The binder covers a largely nonpolar helical face near the C-terminus of its target, together with neighbouring strands and loops. The target is a cyclic nucleotide-binding domain-containing protein from Candidatus Marinimicrobia, and the binder is a helical miniprotein of 79 residues.

Target sequence: MSETSMTIVENIVSCPLFHGLEIHEIDVFHTAFETKVYKEGEPIMSEGDPGSSIVILTKGLVSISKALTLQPASSVDDTREKALITLSAQIRPFFGEMALVRDDAKRTATVKAETDCEIIELEKGAFIKVLKANPEIGYRVMYNVARKLAGDLQRESQNVLKLTTAFSLILDE

Starting binder sequence: MNPYDIFLKYAYKWKEEKKNYSDPKERLELFRKYMKEAMDEIYREIEKAGGGQSDVMGTEAVKIQLFIKIMEKYLEAKL

A model of the two together, with the target as the first chain:
């Protein structure tokens, strides 16, 4: 394990993607790590683009956003409100995990640097190769991905419930 | 302080207070009043949040405004 590899692993050990893994287990991914930097305002991922990597935020603040409507923006003079949540690097969040579970996955949201940011990128092919070579690690990582997806689904379900509850109040008229 | 929670709070207020009015037109005006109060409170929370958090809450506010318009149209159709 190189000094650079150990530095990266120590920097990302708290990322939820690696929950339940020890430092030496995370180090098996060292050949897949790539550090990238972004200036405030730059998109890290854009909604609709092909997804080929997972990203871990290690420095800075990002916003995650999606389009609000399905209608073509070019045919209607409307403002597409996009921001959904803001995340700090302190929690070492990860993004783009749909690339692991879907062929030809497209980015489902835009991730934008709100400050100068640093990320660790994990290219899909290299990442999957490591998972296949290390099945016990692979199980734990994929379980962590499932845990994130379950949380996301639960949150979206609660928002829908709040909206339908409000609608139900006027239906009694 | 979640905008959806604020929205639901005022929807419940309207449901309770509309009982004091039998005229559908008055119930609609009460709805407009409470939804305006809801949006005012949501925008105050957005201003307090600042930064990227205010962008997220702004998106939620736009969604809520759209649903308020739909609900208003439904109530107007009942006149």
């Amino acid at each position: 394990m190189s000094e650079t590899s150990m530095t990266i692993v120590e920097n990302i050990v708290s990322c939820p993607l690696f929950h339940g893994l020890e430092i030496h287990e995370i180090d098996v991914f060292h050949t897949a790590f790539e550090t990238k930097v972004y200036k405030e305002g730059e998109p890290i991922m854009s909604e609709g683009d092909p997804g080929s990597s997972i990203v871990i935020l290690t420095k800075g603040l990002v916003s995650i956003s999606k389009a609000l409507t399905l209608q073509p923006a070019s045919s209607v003079d409307d403002t597409r409100e996009k921001a959904l949540i803001t995340l700090s690097a302190q929690i070492r969040p990860f993004f783009g995990e749909m690339a692991l579970v879907r062929d030809d996955a497209k980015r489902t949201a835009t991730v934008k640097a709100e400050t100068d940011c640093e990320i660790i990128e994990l290219e899909k092919g290299a990442f999957i190769k490591v998972l296949k070579a290390n099945p016990e690690i692979g199980y734990r990582v994929m379980y962590n991905v499932a845990r994130k997806l379950a949380g996301d689904l639960q949150r979206e379900s609660q928002n829908v419930l709040k909206l339908t509850t409000a609608f139900s109040l006027i239906l009694d008229e | 302080m979640n905008p959806y929670d604020i929205f639901l709070k005022y929807a419940y207020k309207w449901k309770e207070e509309k009982k004091n009015y039998s005229d559908p037109k008055e119930r609609l005006e009460l709805f407009r009043k409470y939804m305006k109060e809801a949006m005012d409170e949501i925008y105050r929370e957005i201003e307090k949040a600042g930064g990227g958090q205010s962008d997220v809450m702004g998106t939620e506010a736009v969604k809520i405004q759209l649903f308020i318009k739909i609900m208003e149209k439904y109530l107007e159709a009942k006149l």

Every structure and effect on binding described here comes from computation, not experiment. Each candidate is built from and compared with the template, the best design up to that point.

## Candidate 1: positions 55, 63 and 74

The variant with Asp55 to Ala, Lys63 to Glu and Tyr74 to Arg is predicted to bind more strongly than the starting design. All three sit in the binder's third helix, and the pose shifts. Asp55 lies near the like-charged target Glu114, whereas alanine packs against target Phe95, plausibly trading repulsion for a nonpolar contact. Position 63 moves from target Leu68 to Lys66, whose charge complements glutamate. Arg74 only grazes target Leu171, giving up the tyrosine's packing there and on Ile170. No single substitution can be credited, and all three enter the template.

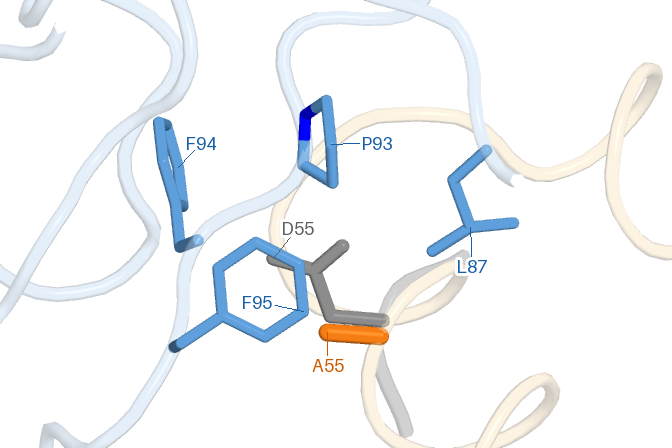
Asp55 to Ala near target Leu87, Pro93, Phe94 and Phe95, with the old binder laid onto the new pose (old side chain gray, new orange, target blue). In every panel, a dashed line is a polar contact in that particular model; the discussion ignores those that don't recur across predictions.

## Candidate 2: position 63

After Glu63 to Trp, the binder shows about the same predicted affinity as the template. Both side chains lie against target Lys66, suggesting that this contact does not require a negative charge. Glu63 stays.

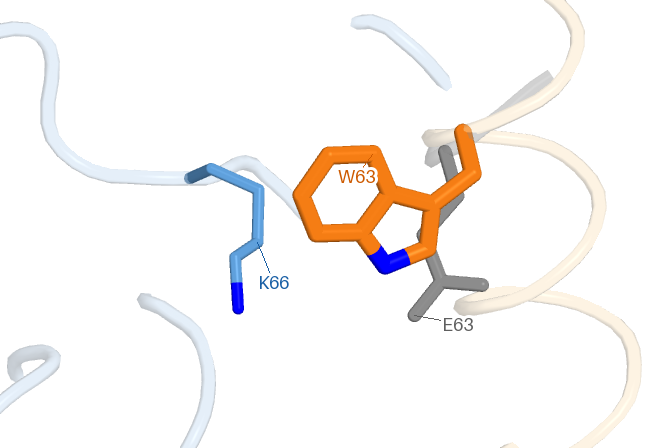
Glu63 to Trp beside target Lys66.

## Candidate 3: position 58

With Gly58 to Ala in place, the modelled binder engages the target better than the template does. Glycine, in the third helix, scarcely reaches target Ile64 and Ile85, while alanine packs against both and against Leu87. The added methyl group probably fills a small hydrophobic space on these strands, and alanine also favors a helix. Ala58 is carried forward.

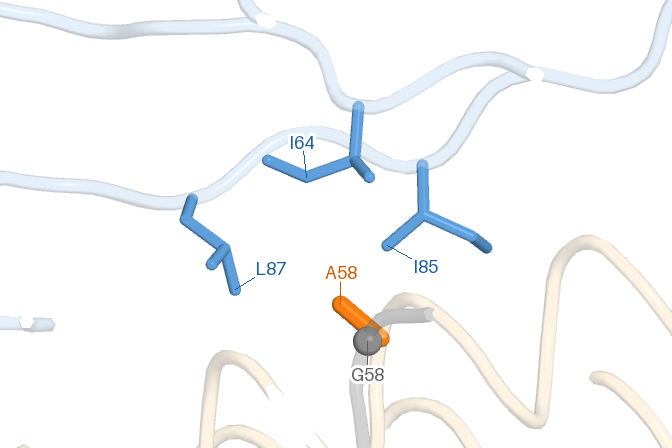
Gly58 to Ala with target Ile64, Ile85 and Leu87.

## Candidate 4: positions 8, 71 and 73

Introduced together, Leu8 to Ile, Met71 to Lys and Lys73 to Arg impair predicted binding. In the first helix, Ile8 exchanges target Ala166 for Leu169. In the third, Lys71 hydrogen-bonds to the backbone of target Ile170 but loses methionine's contact with Phe167, and Arg73 preserves the salt bridge to target Glu81. A charge on the nonpolar face may be costly, though it is not tested alone. The template is unchanged.

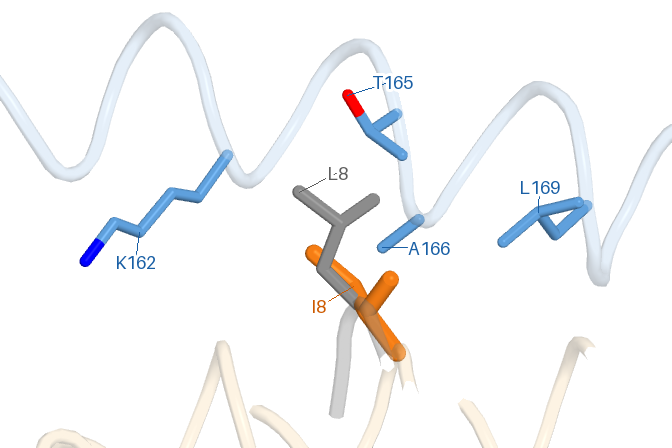
Leu8 to Ile with target Lys162, Thr165, Ala166 and Leu169.

## Candidate 5: position 11

If Ala11 to Asp is introduced, the computed verdict is weaker binding. Alanine in the first helix rests on target Ala166. Aspartate meets Leu169 instead, and binder Tyr12 loses its contact with that leucine. The likely problem is a carboxylate in nonpolar surroundings with no compensating partner. Ala11 stays.

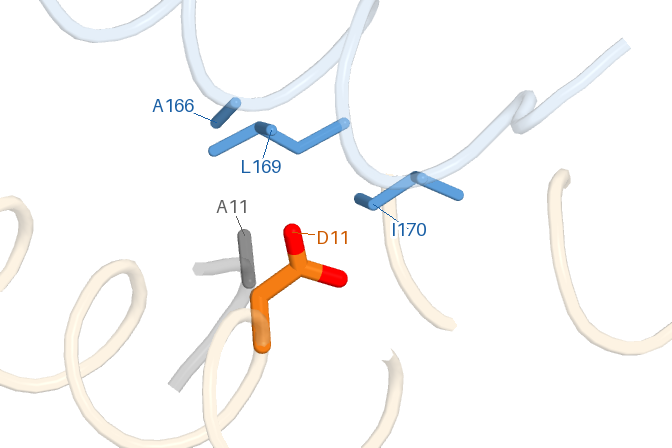
Ala11 to Asp near target Ala166, Leu169 and Ile170.

## Candidate 6: positions 3, 12 and 18

Modelling indicates that Pro3 to Trp, Tyr12 to Ile and Lys18 to Asn greatly weaken the interface. Along the first helix, Pro3 only brushes target Arg155, and tryptophan finds no stable partner. Ile12 retains little of the tyrosine's packing on target Leu169. Asn18 replaces a salt bridge to target Glu173 with a hydrogen bond, although binder Lys15 now pairs with that glutamate. These losses may add up, and the candidate is dropped.

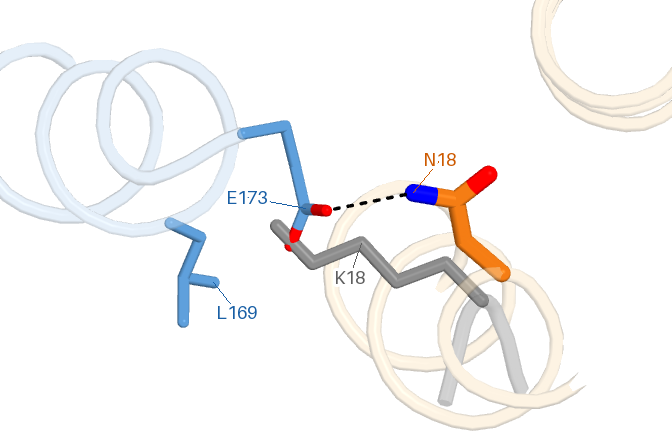
Lys18 to Asn with target Leu169 and Glu173.

## Candidate 7: position 58

The Ala58 to Glu variant is predicted to be a far weaker binder than the template. Packing on target Ile64, Ile85 and Leu87 disappears, and the pose shifts. Binder Ala55 also leaves target Phe95, and binder Gly51 loses its backbone hydrogen bond to target Ile91. The site appears unable to accommodate a long, charged side chain. Ala58 stays.

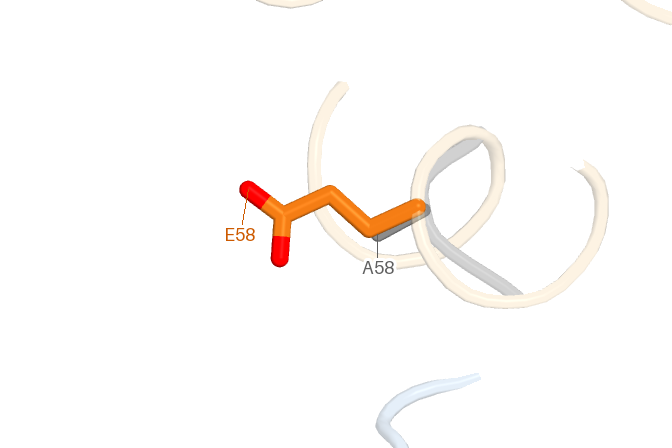
Ala58 to Glu, with the old binder laid onto the new pose and no target residue close enough to draw.

## Candidate 8: positions 14, 62 and 65

After Trp14 to Tyr, Val62 to Phe and Gln65 to Leu, the binder shows a large loss in predicted affinity. Tyr14, in the first helix, keeps target Ile170 but loses Glu173. In the third helix, Val62 nestles against target Ile64 to Lys66 and Ala83 to Ile85, and phenylalanine keeps all but Leu84. Leu65 still touches target Ala83 but cannot form glutamine's hydrogen bond to the Leu84 backbone. Binder Ala55 and Ala61 lose contacts too, so the bulky ring may unseat the helix. None of the substitutions is kept.

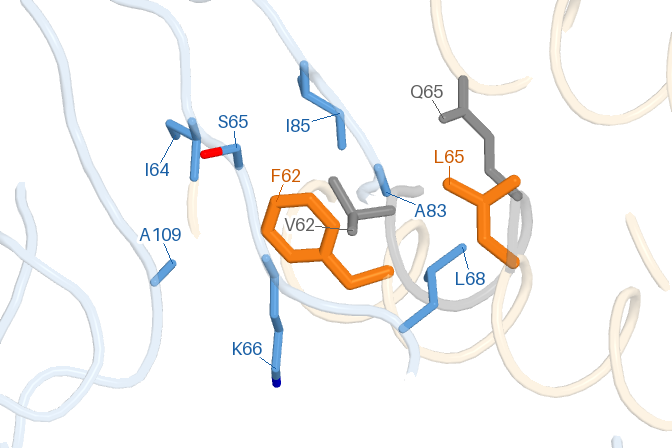
Val62 to Phe and Gln65 to Leu with target Ile64, Ser65, Lys66, Leu68, Ala83, Ile85 and Ala109.

## Candidate 9: position 66

With Leu66 to Ile in place, the target is predicted to be engaged about as well as by the template. This third-helix side chain loses target Lys66, Glu81 and Lys82 but keeps Leu68 and Ala83, suggesting that the nonpolar contacts matter most. The binder retains Leu66.

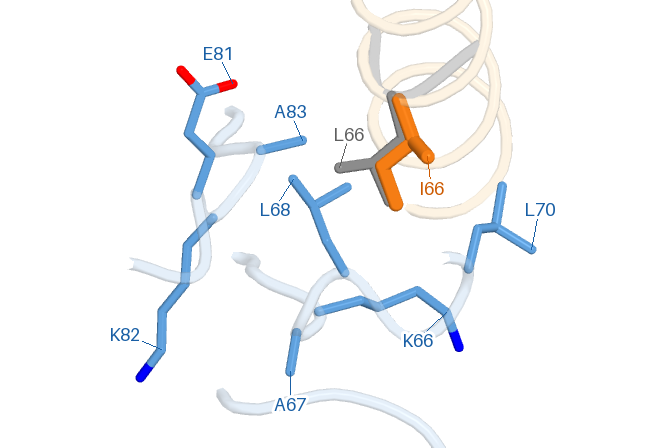
Binder Leu66 to Ile with target Lys66, Ala67, Leu68, Leu70, Glu81, Lys82 and Ala83.

## Candidate 10: positions 12, 50 and 51

In combination, Tyr12 to Phe, Gly50 to Asn and Gly51 to Glu impair computed binding. Phe12 keeps target Leu169 and adds Thr165. In the loop before the third helix, Asn50 loses glycine's faint contact with target Ile91. Glu51 hydrogen-bonds to target Ser14 and packs on Ile91 and Arg92, but Gly51's backbone bond to Ile91 is gone. The loop may need glycine's conformational freedom, although the effects cannot be separated. The template stands.

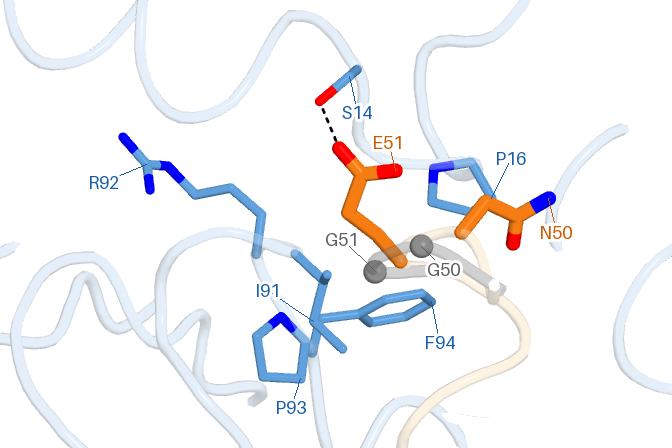
Gly50 to Asn and Gly51 to Glu with target Ser14, Pro16, Ile91, Arg92, Pro93 and Phe94.

## Candidate 11: position 67

If Phe67 to Asn is introduced, the computed verdict is stronger binding. In the template, this third-helix phenylalanine contacts target Leu163, whereas asparagine reaches both Leu163 and Phe167. Binder Ile70 gains target Phe167, and binder Met71 gains target Ala166. A polar residue is an unexpected fit here, but its smaller size may let the helices settle closer. Asn67 joins the template.

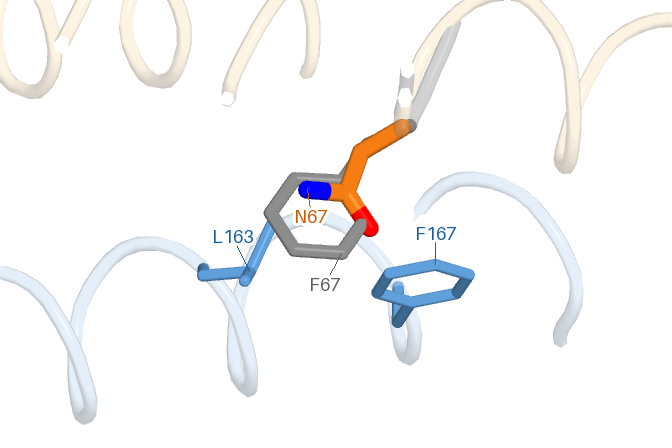
Phe67 to Asn with target Leu163 and Phe167.

## Candidate 12: position 69

Modelling indicates that Lys69 to Arg leaves the interface about as strong as before. The third-helix lysine hydrogen-bonds to the backbone of target Lys82, while arginine loses that bond and approaches the like-charged target Arg80. Both changes look unfavorable, so the contacts do not explain the parity. Lys69 stays.

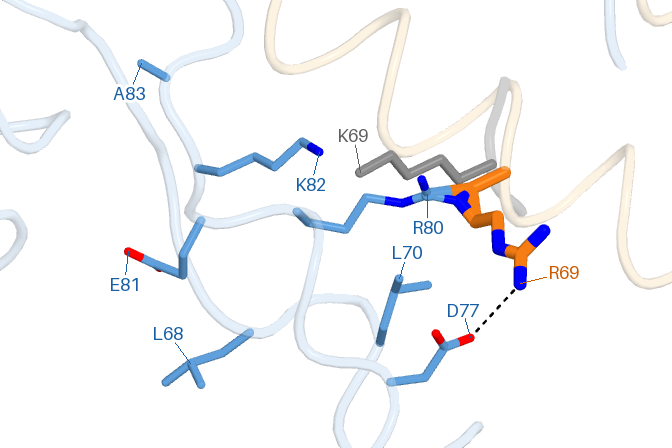
Lys69 to Arg near target Leu68, Leu70, Asp77, Arg80, Glu81, Lys82 and Ala83.

## Candidate 13: position 23

The Asp23 to Ser variant is essentially no different from the template in predicted binding. Neither residue makes a lasting target contact from this loop between the first two helices, which probably explains the tolerance. Asp23 stays.

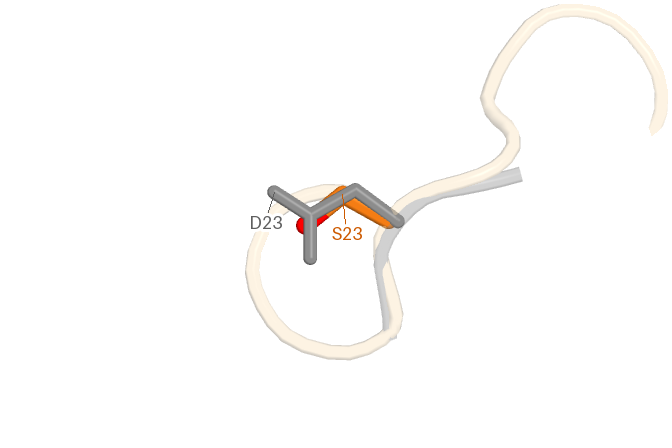
Asp23 to Ser, with no target residue close enough to draw.

## Candidate 14: positions 11, 58 and 62

After Ala11 to Pro, Ala58 to Leu and Val62 to Arg, predicted affinity falls far below the template's. Pro11 keeps target Ala166 and Ile170 and adds Leu169, though proline tends to distort helices. Leu58 leaves target Ile85 and Leu87 and merely grazes Leu84. Arg62 gives up valine's broad strand contacts for marginal ones with target Glu81 and Lys82. The pose shifts, consistent with overfilling the strand site, although no one substitution can be blamed. The candidate is dropped.

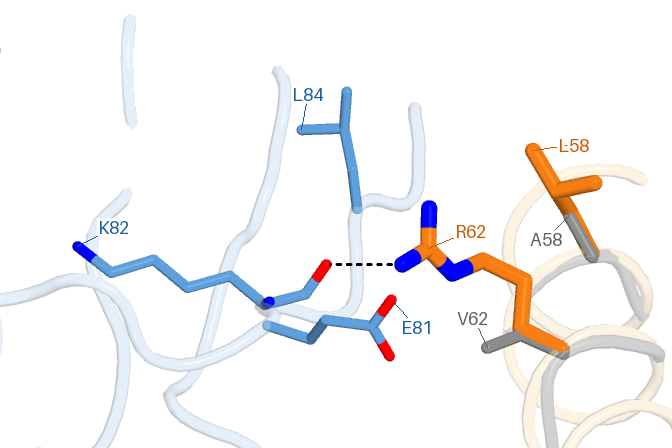
Ala58 to Leu and Val62 to Arg near target Glu81, Lys82 and Leu84, with the old binder laid onto the new pose.

## Candidate 15: positions 62, 65 and 66

With Val62 to Phe, Gln65 to Leu and Leu66 to Glu in place, the modelled binder engages the target worse than the template does. As in candidate 8, positions 62 and 65 lose their packing and hydrogen bond with target Leu84. Glu66 abandons leucine's packing and only skims target Leu68, Thr69 and Leu70. Binder Ala55, Ala58 and Ala61 also lose contacts, again suggesting a poorly seated helix. The template is retained.

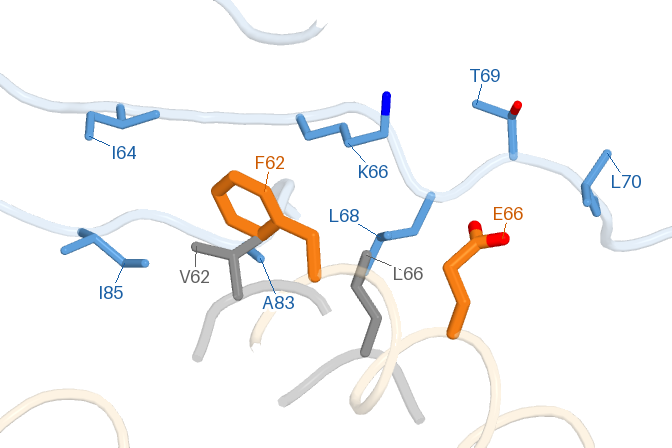
Val62 to Phe and Leu66 to Glu with target Ile64, Lys66, Leu68, Thr69, Leu70, Ala83 and Ile85.

## What the target asks of a binder

The best design is candidate 11, which carries Asp55 to Ala, Gly58 to Ala, Lys63 to Glu, Phe67 to Asn and Tyr74 to Arg. It is predicted to bind far better than the starting design, with a confidently modelled interface.

Final binder sequence: MNPYDIFLKYAYKWKEEKKNYSDPKERLELFRKYMKEAMDEIYREIEKAGGGQSAVMATEAVEIQLNIKIMEKRLEAKL

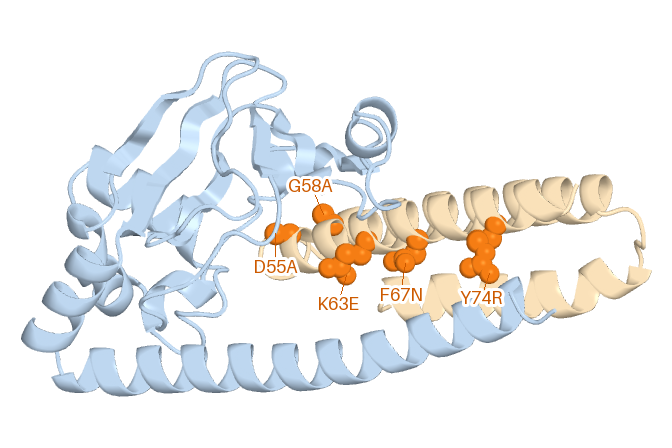
The final complex, with the target pale blue, the binder pale orange and side chains that differ from the start as orange spheres.

On the target's strands around Ile64, Ile85 and Leu87, the predictions favor compact, nonpolar binder residues, most clearly Ala58. Evidence from combined substitutions also supports Val62, Ala55 beside target Phe95, and backbone hydrogen bonds from binder Gly51 and Gln65. Leucine or isoleucine serves at binder position 66.

On the target's helix from Leu163 to Ile170, they favor Ala11 and asparagine over phenylalanine at position 67, amid nonpolar packing from binder Leu8, Tyr12, Trp14 and Met71. Salt bridges border the interface, including binder Lys18 with target Glu173 and binder Lys73 with target Glu81. Binder positions 23, 63 and 69 tolerate the substitutions tried.

The predictions argue against acidic residues at binder positions 11 and 58 and, less directly, against bulky side chains at 58 and 62 or replacing the loop glycines at 50 and 51.